The target is the UPF0122 protein A6P36_03610 from an unclassified Candidatus Arthromitus.

Target sequence: MDKKDLENRNQIILLIDVYGELLTEKQKRILELYFFDDLSLVEISKINNSSRQSILYSINKSIDQLKIFEEKMKILEKDRELKTKKEILLKKLSECLDYDSNCELYNFIENM

Starting nanobody, numbered sequentially along the chain: EVQLVESGGGLVQAGGSLRLSCVASGIISRTNLMAWYRQPPGNERDWVATIADGNGAYADSVKGRFTVSRDNAKNTLYLQMNSLEPEDTATYYCWDGSNKIWGQGTLVTVSS

All structures and changes in binding here come from a computer model's assessment of predicted interfaces, not from measurement.

Step 1 mutates the binder's Thr50 to Ala in CDR2 and Trp95 to Phe in CDR3. Thr50 rests against the target's Leu22 and Met73, and Trp95 against its Glu21. The variant shows improved predicted binding and becomes the baseline. Both new residues keep those partners, and the binder's Leu33, Asp53 and Ala57 gain contact with the target's Leu22, Lys78 and Met73, respectively. Removing a hydroxyl from a nonpolar patch may help, as may the smaller ring, but their effects cannot be separated.

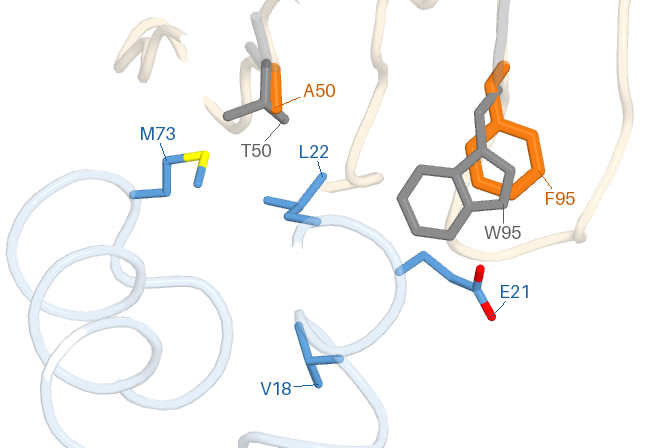
Thr50 to Ala and Trp95 to Phe near the target's Val18, Glu21, Leu22 and Met73, with old side chains gray, new ones orange and target residues blue. These views use one predicted model apiece and draw its polar contacts as dashes; the text follows the consensus of the predictions, so the two can differ.

Step 2 changes Ala52 to Tyr in CDR2, where the alanine touches the target's Met73 and Ile75. This variant is predicted to bind less tightly than the baseline and is dropped. Tyrosine reaches the same two residues, while the binder's Asn55 loses its contact with Met73. The ring probably crowds a space suited to a methyl group.

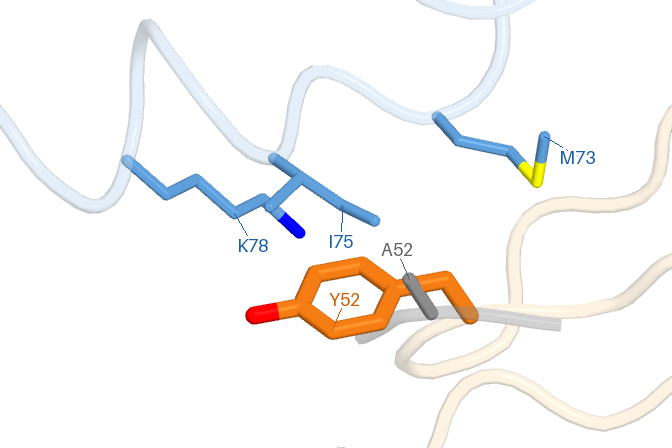
Ala52 to Tyr beside the target's Met73, Ile75 and Lys78.

Step 3 combines Ala50 to Thr with Ala57 to Phe, both in CDR2. Ala50 meets the target's Leu22 and Met73, and Ala57 its Phe69 and Met73. Of the two designs, the baseline is by far the better predicted binder. The variant cannot be placed reliably on the target. The starting design accommodates Thr50, so suspicion falls on the rigid ring at 57, or on the combination.

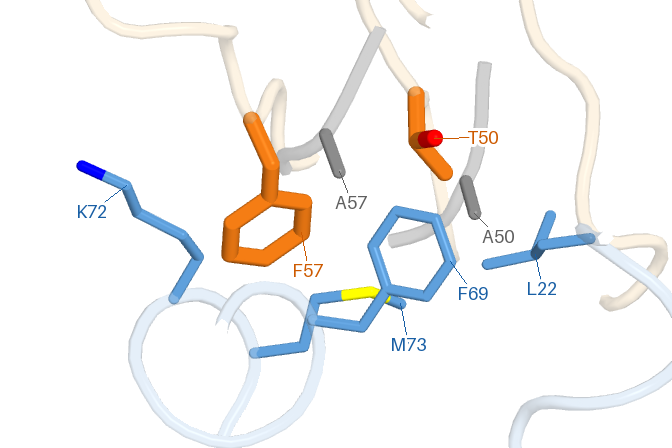
Ala57 to Phe and Ala50 to Thr among the target's Leu22, Phe69, Lys72 and Met73.

Step 4 takes Asn55 to Ser, at a CDR2 position lying against the target's Met73. Against the baseline, the variant loses on predicted affinity. Serine only grazes the target's Lys72 and Met73, and a new contact between the binder's Lys100 and the target's Glu21 does not compensate. The shorter side chain likely covers Met73 less well.

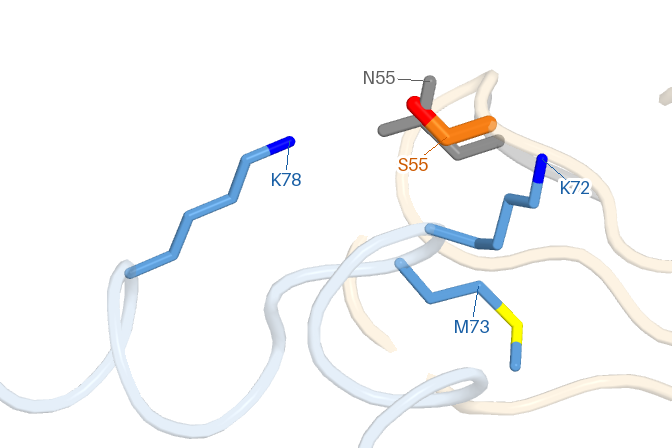
Asn55 to Ser near the target's Lys72, Met73 and Lys78.

Step 5 makes Thr31 to Val and Leu33 to Phe in CDR1, along with Ala52 to Val. Thr31 skims the target's Ile75, Leu33 touches its Leu22, Met73 and Ile75, and Ala52 shares the latter two. These mutations yield a much looser binder in the model and are set aside. No dependable pose emerges. Enlarging two residues that face the same target side chains may overfill the site, even with hydrophobic groups.

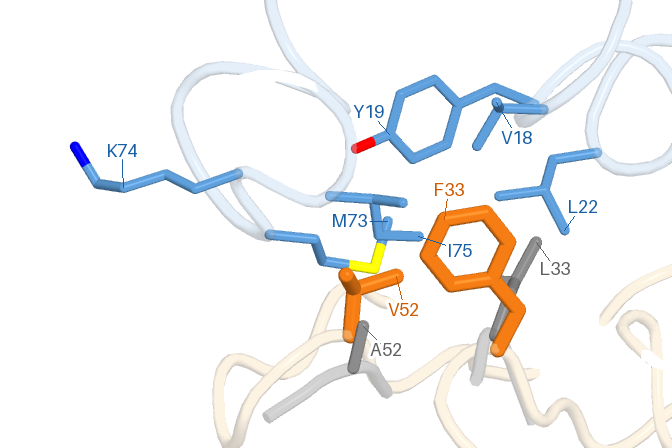
Leu33 to Phe and Ala52 to Val, overlaid on the baseline pose near the target's Leu22, Met73 and Ile75.

Step 6 tries Ala52 to Trp, Gly56 to Asn in CDR2 and Lys100 to Asn in CDR3. Ala52 contacts the target's Met73 and Ile75, while Gly56 brushes its Lys72, and Lys100 its Asp17 and Glu21. Predicted engagement of the target wanes sharply, so the baseline stays. The model finds no convincing complex. Tryptophan is a plausible culprit given the tyrosine result at 52, though losing a positive charge near two acids could also matter.

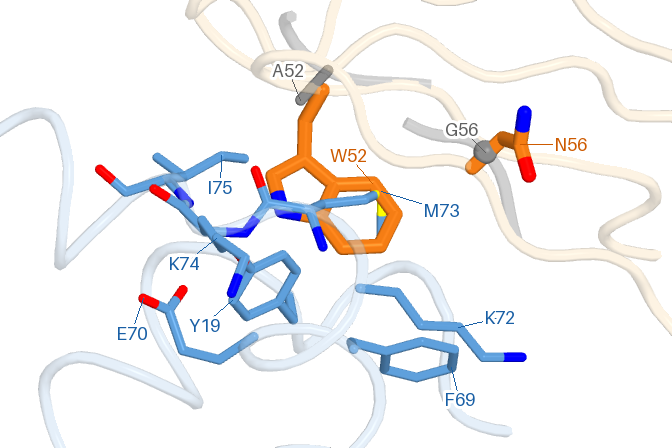
Ala52 to Trp and Gly56 to Asn, overlaid on the baseline pose near the target's Lys72, Met73 and Ile75.

Step 7 introduces Leu33 to Arg, Ala50 to Trp and Asn55 to Met. All three original residues touch the target's Met73, with Leu33 and Ala50 also meeting its Leu22, and Leu33 its Ile75. The variant shows greatly reduced predicted binding and is discarded. Its position on the target is uncertain. Burying a charge among nonpolar groups and forcing in an indole could each be costly.

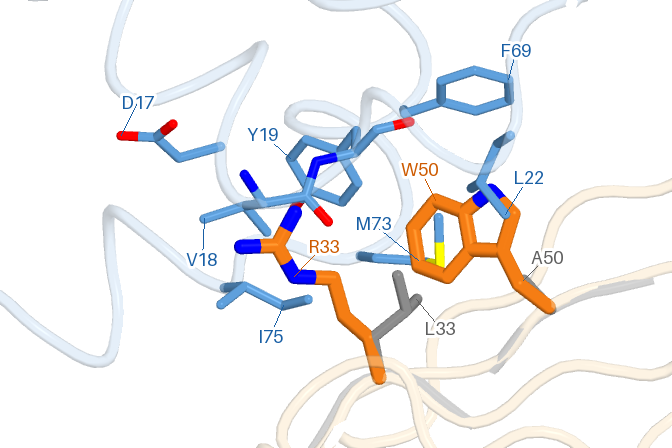
Leu33 to Arg and Ala50 to Trp, overlaid on the baseline pose near the target's Leu22, Phe69, Met73 and Ile75.

Step 8 mutates Ala50 to Phe, Asn55 to Tyr and Ala57 to Trp. The existing residues surround the target's Met73, with Ala50 also against its Leu22 and Ala57 against its Phe69. This variant is expected to bind far less tightly than the baseline. It has no trustworthy pose. Three aromatic rings are probably more than this stretch of CDR2 can fit against the target's helices.

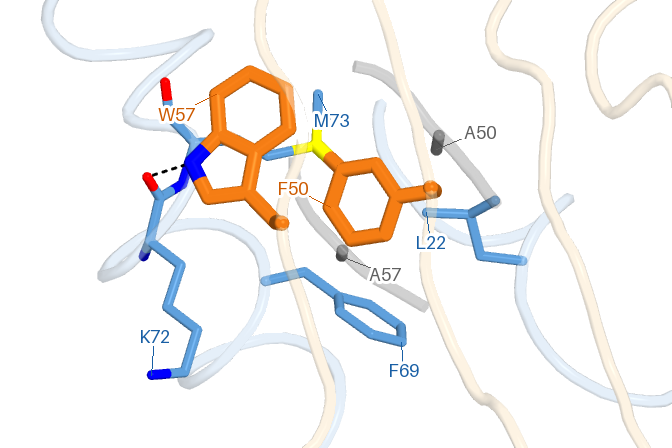
Ala57 to Trp and Ala50 to Phe beside the target's Leu22, Phe69, Lys72 and Met73.

Step 9 changes only Gly56 to Trp, where the glycine makes glancing contact with the target's Lys72. The model favors the baseline by a wide margin. This single mutation leaves the binder without a reliable placement. The indole may be too bulky for the site, or may distort the CDR2 turn.

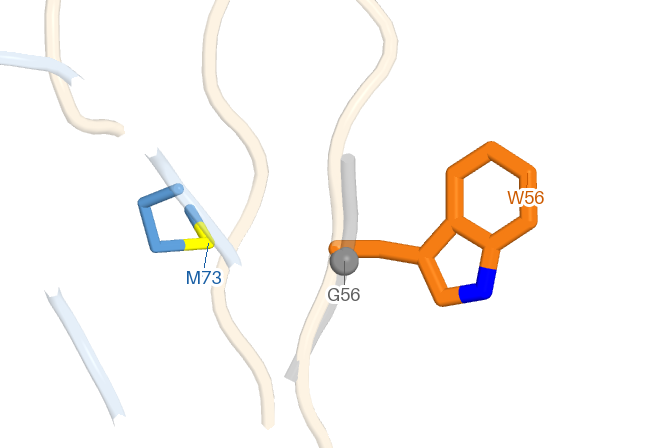
Gly56 to Trp near the target's Met73.

Step 10 takes Thr31 to Asn, at the CDR1 position that only skims the target's Ile75. The variant wins on predicted affinity and is the new baseline. Asn31 sits against Ile75, hydrogen-bonds to its backbone and forms another hydrogen bond to the target's Asp79. The amide extends farther than threonine's hydroxyl, which probably brings these polar partners within reach.

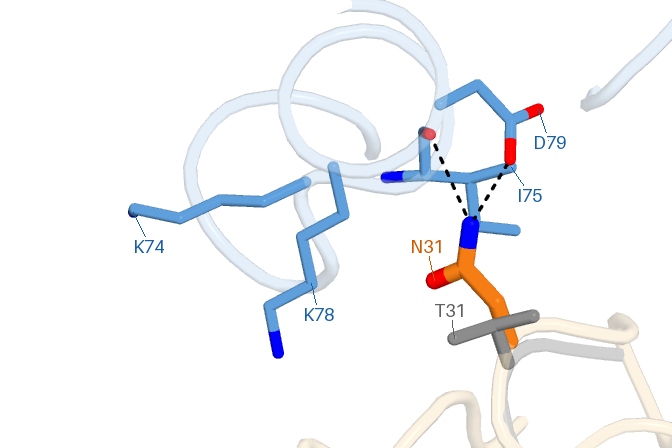
Thr31 to Asn beside the target's Lys74, Ile75, Lys78 and Asp79.

Step 11 combines Ala50 to Ile, Ala57 to Met and, in CDR3, Ser98 to Ile. Ala50 touches the target's Leu22 and Met73, Ala57 touches its Phe69 and Met73, and Ser98 has no stable partner. The combination yields a looser predicted binder and is not kept. Ile50 adds the target's Phe69, Met57 trades Met73 for Lys72, and Ile98 just grazes the target's Val18. The binder's Trp47 gains a hydrogen bond to the Leu22 backbone, while its Leu33 loses Met73. These contacts do not clearly explain the decline, though a largely exposed Ile98 could be a liability.

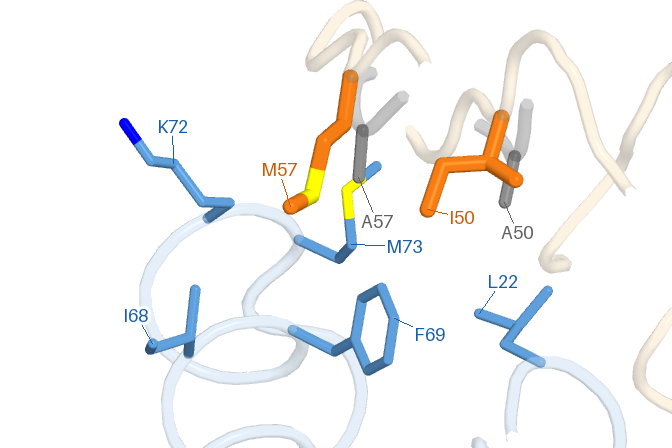
Ala57 to Met and Ala50 to Ile among the target's Leu22, Phe69, Lys72 and Met73.

Step 12 makes Leu33 to Val, Asp53 to Thr in CDR2 and Asn55 to Met. Leu33 spans the target's Leu22, Met73 and Ile75, Asp53 forms a salt bridge with its Lys78, and Asn55 leans on its Met73. Modelled engagement falls steeply, and the baseline holds. No credible pose results. Shortening a central hydrophobic residue and removing the charge pair are both plausible causes.

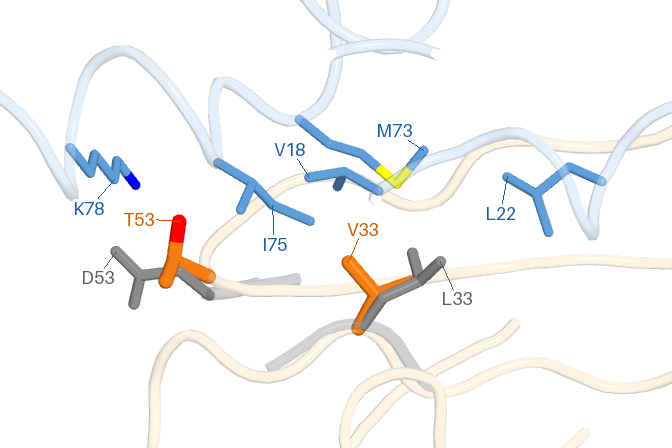
Leu33 to Val and Asp53 to Thr, overlaid on the baseline pose near the target's Leu22, Met73, Ile75 and Lys78.

Step 13 pairs Gly56 to Thr with Ser98 to Ile. Gly56 brushes the target's Lys72, and Ser98 makes no lasting contact. The variant shows much weaker predicted binding and is dropped. Thr56 lightly meets the target's Lys72 and Met73, and Ile98 finds no steady partner. The binder's Asn55 gains a hydrogen bond to the Met73 backbone, but its Asn31 loses both hydrogen bonds and its contact with the target's Ile75. That loss may explain the drop, though how these mutations disturb CDR1 is unclear.

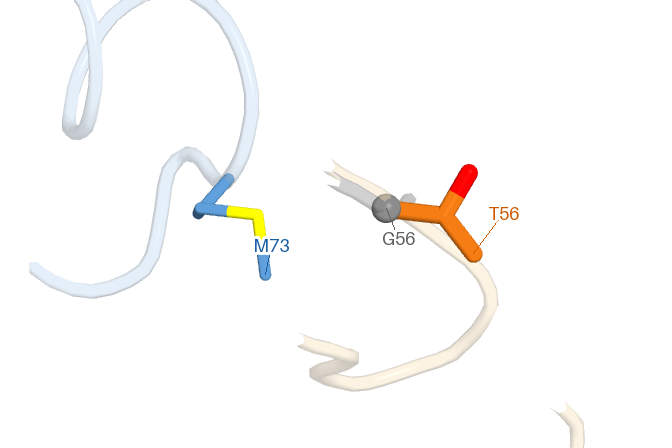
Gly56 to Thr near the target's Met73.

Step 14 tries Asn31 to Ser, Ala50 to Thr and Phe95 to Trp. Asn31 hydrogen-bonds to the target's Ile75 backbone and Asp79, Ala50 touches its Leu22 and Met73, and Phe95 lies against its Glu21. This variant is computed to bind far less tightly than the baseline. Ser31 holds no steady contact, Thr50 keeps only Leu22, and Trp95 stays on Glu21. A few contacts appear elsewhere, but the three gained in step 1 vanish. Serine is probably too short to replace the amide, and the two reversions likely add to the cost.

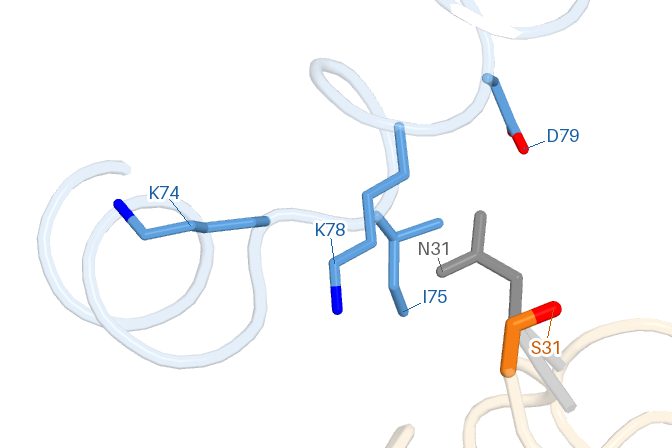
Asn31 to Ser beside the target's Lys74, Ile75, Lys78 and Asp79.

Step 15 introduces Asn31 to Tyr, Leu33 to Asn and Phe95 to His. Asn31 bonds to the target's Ile75 and Asp79, Leu33 covers its Leu22, Met73 and Ile75, and Phe95 meets its Glu21. The baseline is much the stronger predicted binder. The variant shifts on the target: Tyr31 has no stable partner, Asn33 retains only Leu22, and His95 loosely skirts the target's Glu21 to Glu25 stretch. The binder's Asp46 finds a salt bridge to the target's Lys61, but its Tyr37 loses a hydrogen bond to the Glu21 backbone. Losing both CDR1 anchors plausibly lets the binder slide.

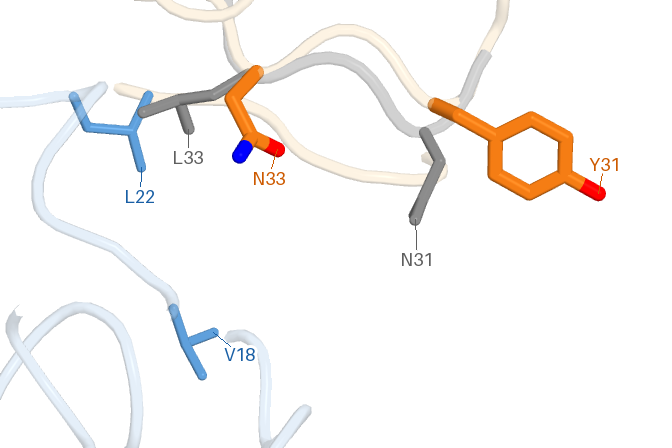
Leu33 to Asn and Asn31 to Tyr near the target's Val18 and Leu22, with the old binder overlaid on the new pose.

Step 16 mutates Ala50 to Ile, Gly56 to Thr and Ala57 to Met. Ala50 contacts the target's Leu22 and Met73, Gly56 grazes its Lys72, and Ala57 contacts its Phe69 and Met73. The variant wins on predicted affinity and becomes the baseline. Ile50 adds Phe69, Met57 adds Lys72 while keeping both earlier partners, and Thr56 brushes Met73. The binder's Trp47 and Asn55 gain hydrogen bonds to the backbones of the target's Leu22 and Met73, and its Trp102 reaches the target's Glu21, although Leu33 and Ala52 let go of Met73. Aliphatic chains probably fill this patch more easily than rings. All three mutations appeared in steps 11 or 13 alongside Ile98, which implicates that isoleucine, though the three may also depend on one another.

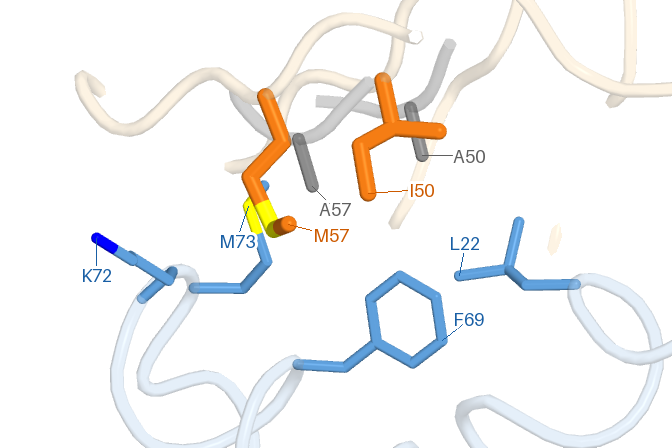
Ala57 to Met and Ala50 to Ile against the target's Leu22, Phe69, Lys72 and Met73.

The step 16 design is the best overall, with a confidently modelled interface and far better predicted binding than the start. It carries Thr31 to Asn, Thr50 to Ile, Gly56 to Thr, Ala57 to Met and Trp95 to Phe.

Final sequence: EVQLVESGGGLVQAGGSLRLSCVASGIISRNNLMAWYRQPPGNERDWVAIIADGNTMYADSVKGRFTVSRDNAKNTLYLQMNSLEPEDTATYYCFDGSNKIWGQGTLVTVSS

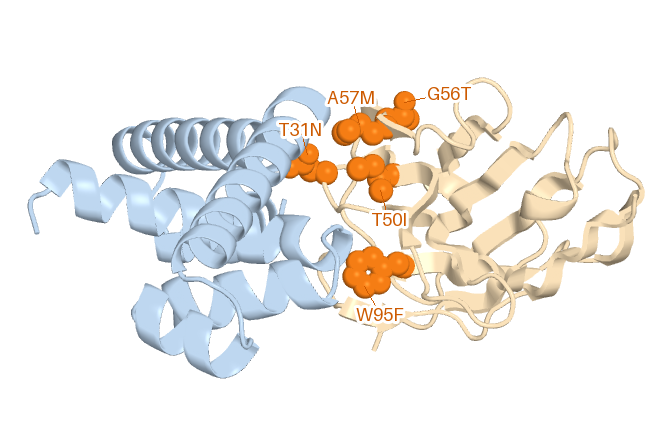
The final complex, with the target pale blue, the binder pale orange and side chains that differ from the start as orange spheres.

The predictions favor a binder that covers the target's Leu22, Phe69, Met73 and Ile75 with well-fitted nonpolar side chains: Leu33, Ile50, a small Ala52 and a flexible Met57, supported by framework Trp47. Around this core, they favor Asn31 bonding to the target's Ile75 backbone and Asp79, Asp53 pairing with its Lys78, and Asn55 bonding to its Met73 backbone. On the other flank, the binder's Tyr37, Phe95 and Trp102 meet the target's Glu21, and its Lys100 bonds to the Asp17 backbone.

The predictions disfavor aromatic rings at binder positions 52 and 56, and serine at 55. On the weaker evidence of combined mutations, they also argue against rings at 50 and 57, replacing Leu33 or Asp53, giving up the amide at 31, and isoleucine at 98, where the target offers it little to touch.